# Mutations in an antibody Fv against a Dehalobacter protein

The target was a putative Se/S carrier protein-like domain-containing protein from Dehalobacter, possibly a single domain of it: MTSSENVALVFSSVHQTLEAEDLLNSGSWPFVLIPVPPSINQGCGLAIQIACSDQQGVEAYLEQYDILPLKAVRMD

The starting antibody Fv had these heavy-chain and light-chain sequences: VH: QVQLQESGGDLVKPGGSLRLSCAASGFPISDKDMNWVRQAPGKGLEWLSSIQPGSGGTNYADSVKGRFTISRDNAKNSLYLQMNSLRAEDTAVYYCARELQRDNNYGTLLYWGQGTLVTVSS VL: QSALTQPPSASGSPGQSVTISCTGTSSDIGGYDYVSWYQQHPGKAPKLMIYEVSKRLSGVPDRFSGSKSGNTASLTVSGLQAEDEADYFCSSYAGDGRIVFGGGTKLTVL

A model of the two together, with the target as the first chain:
């Protein structure tokens, strides 16, 4: 299982990224805080990496708290 | 899990009254801007009313102002639309919707119920 | 009543791009960056696709994009697929807690 198993969630601000981190910790979702991949020119320089299998659940969880990522980028 | 479920749609005569309900789950209804939107059969969407979080300031579309009243009951976690002086043109599916609640965002309807049908006919 | 103006219909073949316009005034689209786009399939509630002019909701394919210029917002659907056949509504914040909707565009995939 390679980098294709992960996705990076990119947010519009550091504040939203940190809110997402706090929520994911509270919900016991596994994640890693990473620098935004260099090919991405959107967001705030930080992103949240999660397993691809968790993407739908994590996005739905964050959405309930009005936290919406700008995009989700497959990690290669 | 956020869910919204409308109820109370019925057949009523012109000049009549009806109260619609929207049961919310997965969030406290007092924390979010809540909205009513309707859709006449085969037609587009029309925003009707909103109620603000906390103090509950309300707004109305000109088409319903004075006839419709939005309210909520925080203990029942429910939104209401009291509709008076109903007219044939009020025939529509009525949706409740929860706004995206963020600083510097306005008018984004993130969660919608399934709708409830109101028919106004003699 | 200050409804936003959309073409009543639009169409394209699979794989093509289609753009749906939404024209308002300086009191709504021109005055705020709070434009949303909703997709509605028959018998279903509207589903938020795009918000704040150009931001896609999670799970919305990249082939949906939004923009605006002056008083006109646009939704572009590229790489058109059969499941994109639906009604599309724009909305804008219009001040004082008000929201205005467009009349809707029926998108047909040929």
């Amino acid at each position: 299982m390679t980098s294709s198993e992960n996705v990076a969630l990119v947010f519009s601000s550091v504040h939203q990224t940190l809110e997402a981190e706090d929520l994911l910790n509270s919900g016991s979702w596994p994640f890693v805080l990473i620098p935004v991949p260099p090919s991405i020119n959107q967001g705030c320089g930080l992103a949240i990496q999660i397993a691809c299998s968790d993407q739908q659940g994590v996005e739905a969880y964050l959405e309930q708290y009005d936290i919406l990522p700008l995009k989700a980028v497959r990690m290669d | 899990q956020v869910q919204l479920q409308e109820s109370g749609g019925d057949l009523v005569k012109p000049g009549g009254s009806l109260r619609l309900s929207c049961a919310a789950s997965g969030f406290p209804i007092s924390d979010k801007d809540m909205n009513w939107v309707r859709q006449a059969p085969g037609k587009g969407l029309e925003w009707l009313s909103s109620i603000q979080p906390g103090s509950g300031g309300t707004n109305y579309a000109d088409s319903v102002k004075g006839r419709f009243t939005i309210s909520r009951d925080n203990a029942k976690n429910s939104l209401y639309l009291q509709m008076n002086s109903l007219r044939a043109e009020d025939t529509a599916v009525y949706y409740c919707a929860r706004e995206l609640q963020r600083d510097n965002n306005y008018g984004t309807l993130l969660y919608w119920g399934q709708g409830t049908l109101v028919t106004v006919s003699s | 009543q200050s409804a936003l103006t959309q073409p009543p219909s639009a169409s394209g073949s699979p794989g093509q791009s289609v753009t749906i316009s939404c024209t308002g005034t300086s009191s709504d689209i021109g005055g705020y960056d709070y434009v949303s786009w909703y997709q509605q399939h028959p018998g279903k509630a509207p589903k938020l696709m795009i918000y704040e002019v150009s931001k896609r909701l999670s799970g919305v394919p990249d082939r949906f994009s939004g923009s605006k210029s002056g008083n006109t917002a646009s939704l572009t659907v590229s790489g058109l697929q059969a499941e994109d056949e639906a009604d599309y509504f724009c909305s804008s914040y219009a001040g004082d807690g008000r929201i205005v909707f467009g009349g809707g565009t029926k998108l047909t995939v040929l």

The site centered on the target's helical Glu63 and Gln64 and its loop residues Asp66 and Leu68. Numbering runs sequentially along each chain, without an antibody scheme. All structures, and all gains or losses in binding, were computed rather than measured. Each mutant was made from, and compared with, the best design so far, called the working design.

## Heavy-chain Phe98, light-chain Gly51 and Lys57

Phenylalanine went in place of heavy-chain Arg98, which formed a salt bridge with target Asp66 and hydrogen-bonded to the Gln64 backbone. Glycine and lysine replaced light-chain Tyr51 and Leu57, both resting against target Leu68.

The predicted interaction was far weaker, and the mutant was dropped. No reliable binding position emerged, perhaps because a charge pair and nonpolar packing were removed together.

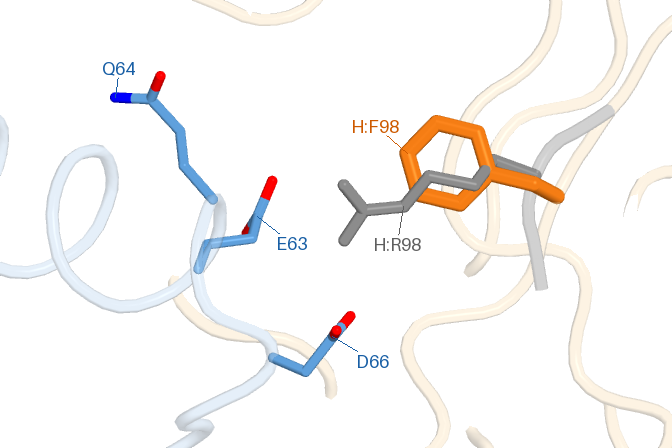
Heavy-chain Arg98 (old side chain, gray) and Phe98 (new, orange), overlaid on the earlier pose near target Glu63, Gln64 and Asp66 (blue). Throughout, dashed lines are the polar contacts of just the one model drawn; some don't hold up in repeat predictions, and the text doesn't count them.

## Heavy-chain Tyr100 and His102

Tyrosine replaced heavy-chain Leu100, which touched target Asp66 and Leu68. Histidine replaced heavy-chain Arg102, which touched target Gln16 and Asp66.

Predicted affinity was much lower, and neither mutation was kept. The complex could not be modelled confidently. Tyrosine may have crowded the site, and histidine offered less positive charge near Asp66.

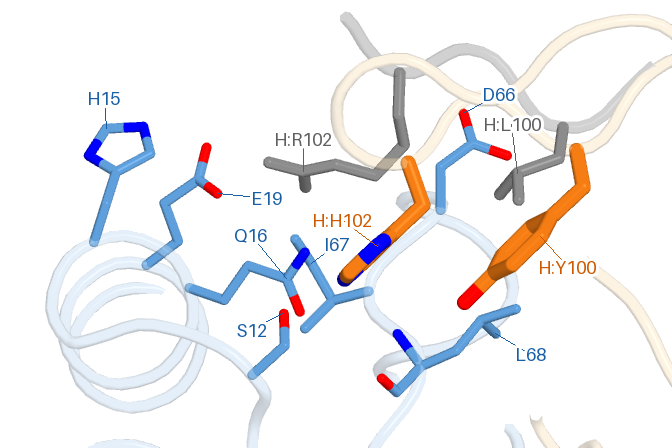
Heavy-chain Tyr100 and His102, overlaid on the earlier pose near target Gln16, Asp66 and Leu68.

## Heavy-chain Ser105, light-chain Arg57

Serine replaced heavy-chain Asn105, which had no consistent target contact, and arginine replaced light-chain Leu57, next to target Leu68.

The modelled interface was plausibly more stable, and this mutant became the working design. Arg57 formed a salt bridge with target Glu63, Ser105 remained out of contact, and heavy-chain Leu100 lost touch with Leu68. The new charge pair was the likeliest cause, though it was not tested alone.

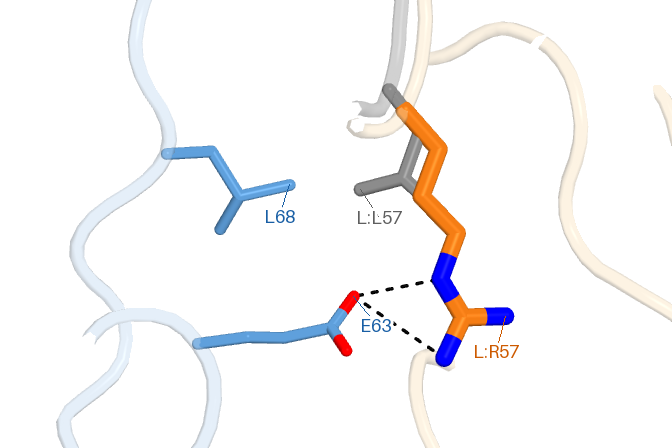
Light-chain Arg57 with target Glu63 and Leu68.

## Heavy-chain Ile100 and Pro111

Isoleucine replaced heavy-chain Leu100, which lay against target Asp66. Proline replaced heavy-chain Tyr111, which packed against target Glu63 and hydrogen-bonded to it and to the Gln64 backbone.

A large impairment of binding was predicted, and the working design stood. The mutant's placement was uncertain. Proline removed the aromatic surface and may have distorted the base of CDR-H3.

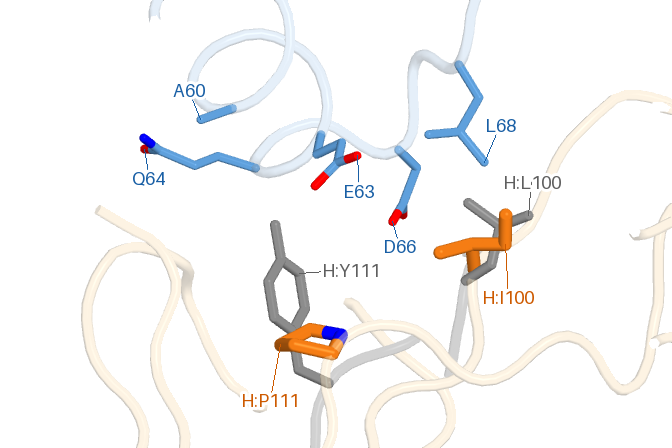
Heavy-chain Ile100 and Pro111 with target Glu63, Gln64 and Asp66.

## Heavy-chain Ile100 and Ser111

Isoleucine again replaced heavy-chain Leu100 beside target Asp66, now with serine in place of heavy-chain Tyr111 beside target Glu63 and Gln64.

The computed interaction was much weaker, with no dependable pose, and the pair was discarded. Proline's rigidity therefore seemed an incomplete explanation: both mutants lacked the ring and carried isoleucine, which branches closer to the backbone than leucine.

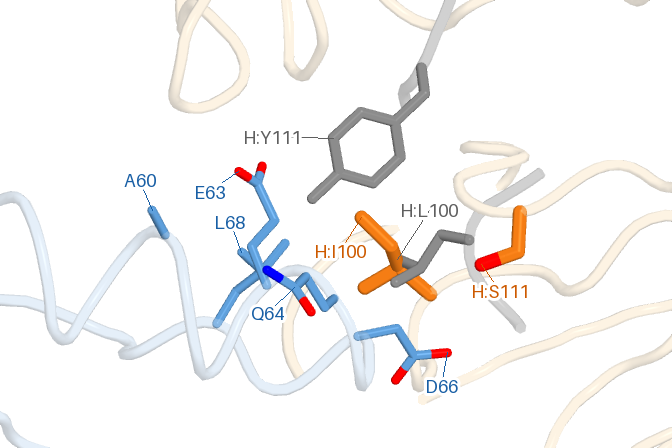
Heavy-chain Ile100 and Ser111 with target Glu63, Gln64 and Asp66.

## Heavy-chain Phe98 and Val100

Phenylalanine and valine went in place of heavy-chain Arg98 and Leu100, both in contact with target Asp66.

Predicted affinity fell sharply, and the mutant was set aside. No convincing complex resulted. Phenylalanine could supply neither arginine's charge nor its hydrogen bonds, and the shorter valine may have fitted poorly.

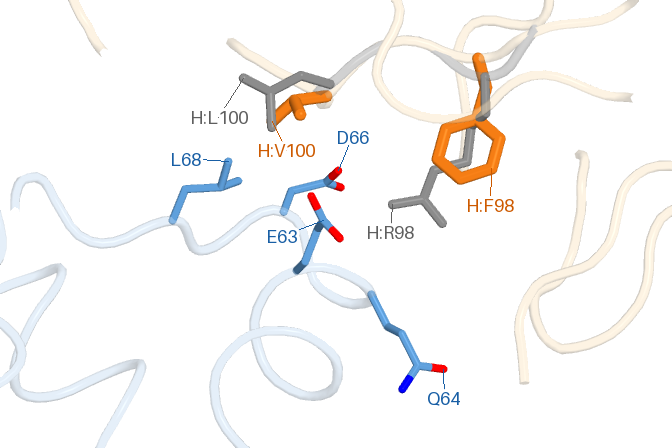
Heavy-chain Phe98 and Val100, overlaid on the earlier pose near target Gln64, Asp66 and Leu68.

## Light-chain Phe51 and Leu55

Phenylalanine replaced light-chain Tyr51, which touched target Leu68, and leucine replaced light-chain Lys55, which touched target Leu70.

The predicted interface was plausibly more stable, and both mutations entered the working design. Each new residue kept its predecessor's partner. Removing a hydroxyl and a charge probably suited the two nonpolar target leucines.

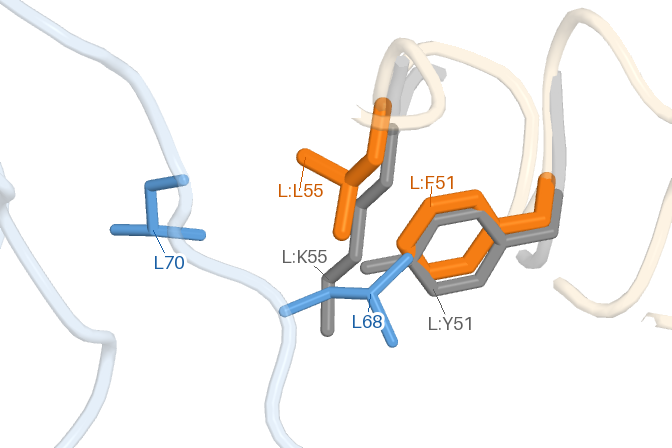
Light-chain Phe51 and Leu55 with target Leu68 and Leu70.

## Heavy-chain Tyr98, light-chain Trp51

Tyrosine replaced heavy-chain Arg98, the partner of target Asp66 and the Gln64 backbone. Tryptophan replaced light-chain Phe51, beside target Leu68.

Binding was predicted to suffer, so neither was retained. Tyr98 packed against and hydrogen-bonded to Asp66, heavy-chain Gln101 gained packing there, and Trp51 still met Leu68. These contacts apparently did not repay the lost salt bridge and backbone bond, although tryptophan's bulk may also have contributed.

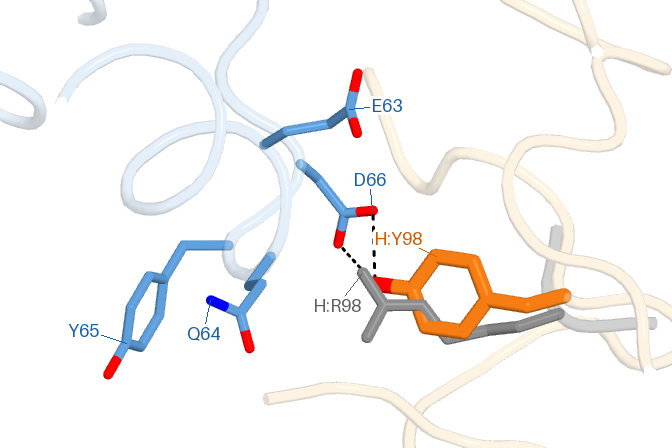
Heavy-chain Tyr98 with target Gln64 and Asp66.

## Heavy-chain Glu106 and Phe111, light-chain Asn28

Phenylalanine replaced heavy-chain Tyr111, hydrogen-bonded to target Glu63 and the Gln64 backbone. Glutamate replaced heavy-chain Tyr106 and asparagine replaced light-chain Asp28, neither of which steadily touched the target.

The predicted interaction was stronger, and all three joined the working design. Phe111 gave up the hydrogen bonds but packed against both Glu63 and Gln64, while heavy-chain Gln101 gained packing against Asp66. The ring seemed to matter more than its hydroxyl, though Glu106 and Asn28, still out of contact, could have helped indirectly.

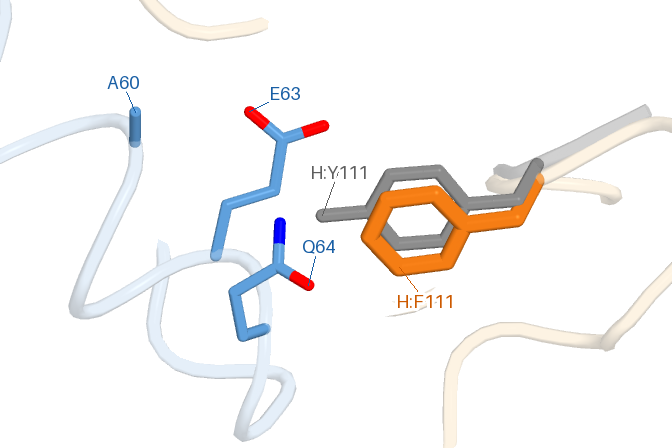
Heavy-chain Phe111 with target Glu63 and Gln64.

## Heavy-chain Glu31, Arg52 and Asp57

Glutamate, arginine and aspartate went in place of heavy-chain Asp31, Gln52 and Gly57, none of which had a stable target contact.

Predicted affinity was about the same, and the working design was unchanged. The new residues found no partners either, which probably explained the indifference to their charges.

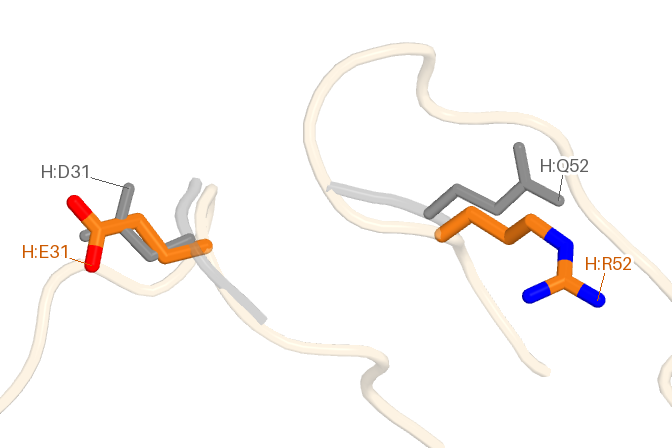
Heavy-chain Glu31 and Arg52, with no target residue close enough to draw.

## Heavy-chain Glu31 and Arg52

Glutamate and arginine again replaced the noncontacting heavy-chain Asp31 and Gln52, this time leaving Gly57 intact.

The modelled interface was plausibly as stable as before, and the pair was not adopted. Neither engaged the target, and the similar result suggested that Asp57 had not masked a benefit.

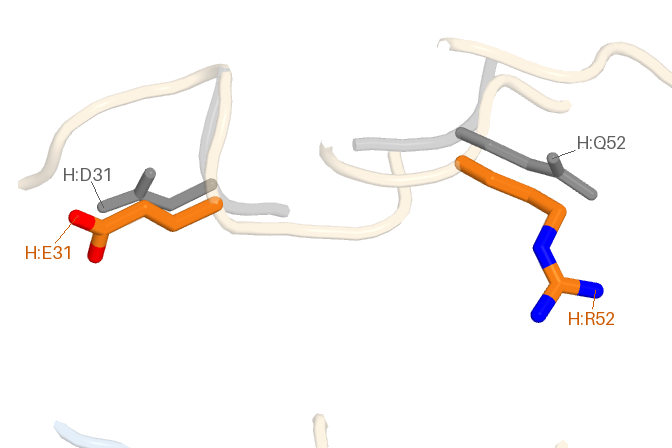
Heavy-chain Glu31 and Arg52, with no target residue in range.

## Heavy-chain Tyr111, light-chain Tyr51 and Leu57

Tyrosine replaced both heavy-chain Phe111, against target Glu63 and Gln64, and light-chain Phe51, against target Leu68. Leucine replaced light-chain Arg57, salt-bridged to target Glu63.

These reversions were predicted to impair binding and were rejected. Tyr111 regained its hydrogen bonds, and Tyr51, Leu57 and heavy-chain Leu100 all touched Leu68. However, the Glu63 salt bridge and heavy-chain Gln101's packing against Asp66 disappeared. The charge pair and less polar rings together appeared to outweigh the restored contacts.

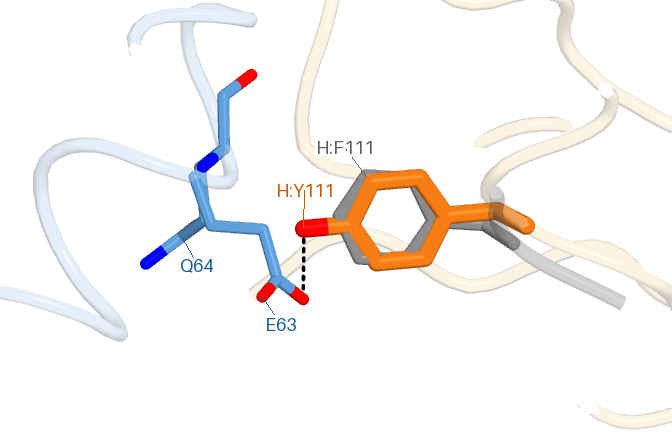
Heavy-chain Tyr111 with target Glu63 and Gln64.

## Heavy-chain Glu31 and Asp57

Glutamate and aspartate went in place of heavy-chain Asp31 and Gly57, both without lasting target contacts.

The computed interaction was neither appreciably stronger nor weaker, and the working design stayed. Both positions remained unengaged. Heavy-chain Gln101 lost its backbone hydrogen bond to target Asp66, apparently at little cost.

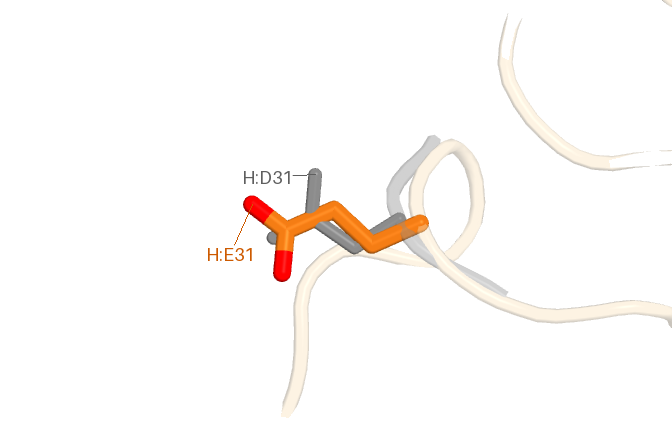
Heavy-chain Glu31, with no target residue near enough to show.

## Heavy-chain Thr100, light-chain Pro58

Threonine replaced heavy-chain Leu100, beside target Asp66, and proline replaced light-chain Ser58, beside target Glu59.

Expected affinity was far lower, and the mutant was abandoned. Its contacts could not be assigned reliably. Threonine, like isoleucine and valine, branches near the backbone and may have fitted badly, while proline may have strained CDR-L2.

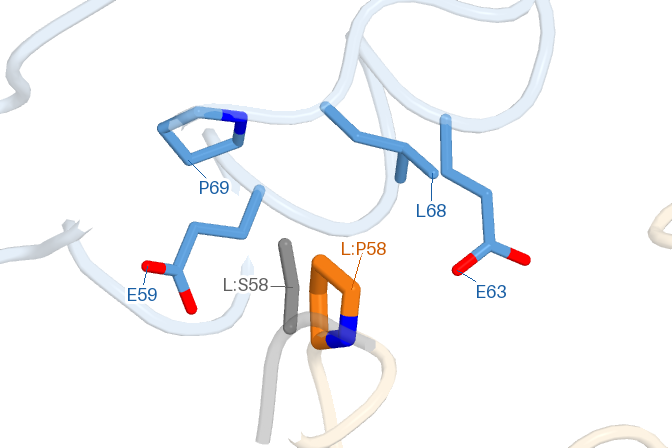
Light-chain Pro58 with target Glu59, Glu63 and Leu68.

## Heavy-chain Met110, light-chain Tyr51

Methionine replaced heavy-chain Leu110, which touched target Glu63, and tyrosine replaced light-chain Phe51, which touched target Leu68.

The predicted interface was plausibly less stable, and neither mutation was carried forward. Met110 reached both Glu63 and Leu68, and Tyr51 kept its contact, but heavy-chain Gln101 stopped packing against Asp66. The contacts did not clearly explain the decline; a hydroxyl beside Leu68 or methionine's flexibility may have been unfavorable.

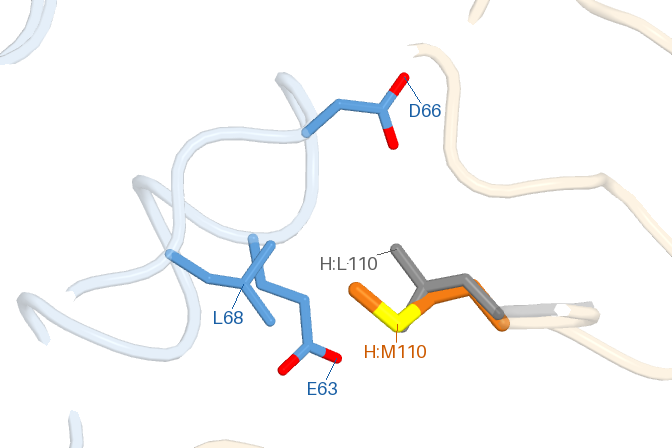
Heavy-chain Met110 with target Glu63 and Leu68.

## Heavy-chain Gly110 and Ser111

Glycine replaced heavy-chain Leu110, against target Glu63, and serine replaced heavy-chain Phe111, against target Glu63 and Gln64.

Severe impairment of binding was predicted, and the working design was retained. No trustworthy pose was found, probably because two large side chains facing the target helix were lost.

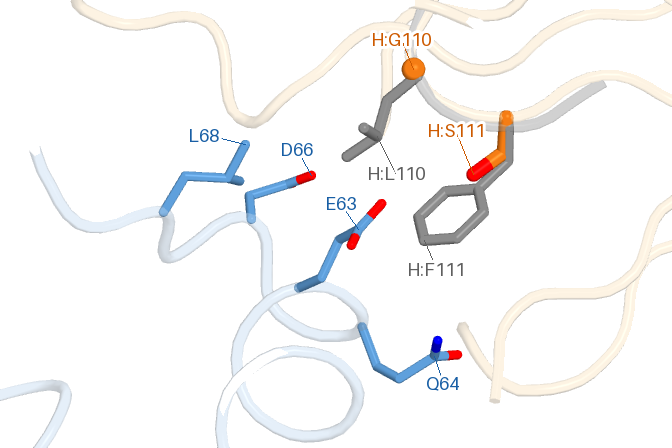
Heavy-chain Gly110 and Ser111, overlaid on the earlier pose near target Glu63 and Gln64.

## The resulting design

The best design carried heavy-chain Ser105, Glu106 and Phe111 with light-chain Asn28, Phe51, Leu55 and Arg57. Its predicted binding was far better than the starting design's, although the modelled interface was only moderately certain.

Its sequences were: VH: QVQLQESGGDLVKPGGSLRLSCAASGFPISDKDMNWVRQAPGKGLEWLSSIQPGSGGTNYADSVKGRFTISRDNAKNSLYLQMNSLRAEDTAVYYCARELQRDNSEGTLLFWGQGTLVTVSS VL: QSALTQPPSASGSPGQSVTISCTGTSSNIGGYDYVSWYQQHPGKAPKLMIFEVSLRRSGVPDRFSGSKSGNTASLTVSGLQAEDEADYFCSSYAGDGRIVFGGGTKLTVL

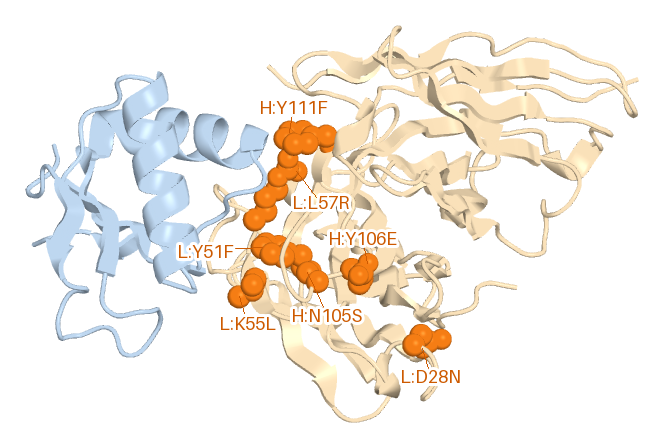
The final complex, with the target pale blue, the binder pale orange and side chains that differ from the start as orange spheres.

## What the target wants from a binder

The predictions favored positive charges opposite the target's acids: heavy-chain Lys32 and Arg98 at Asp66, and light-chain Arg57 at Glu63. They favored nonpolar partners for its leucines, with light-chain Phe51 on Leu68 and Leu55 on Leu70. Heavy-chain Leu110 and Phe111 supplied bulk against the target helix at Glu63 and Gln64, and Leu100 and Gln101 packed against Asp66.

The predictions argued against replacing heavy-chain Arg98 or Leu100, shrinking heavy-chain positions 110 and 111, or moving away from phenylalanine at light-chain 51. Mutations at heavy-chain 31, 52 and 57 offered no predicted gain. Because every mutant combined changes, these single-position preferences remained inferences.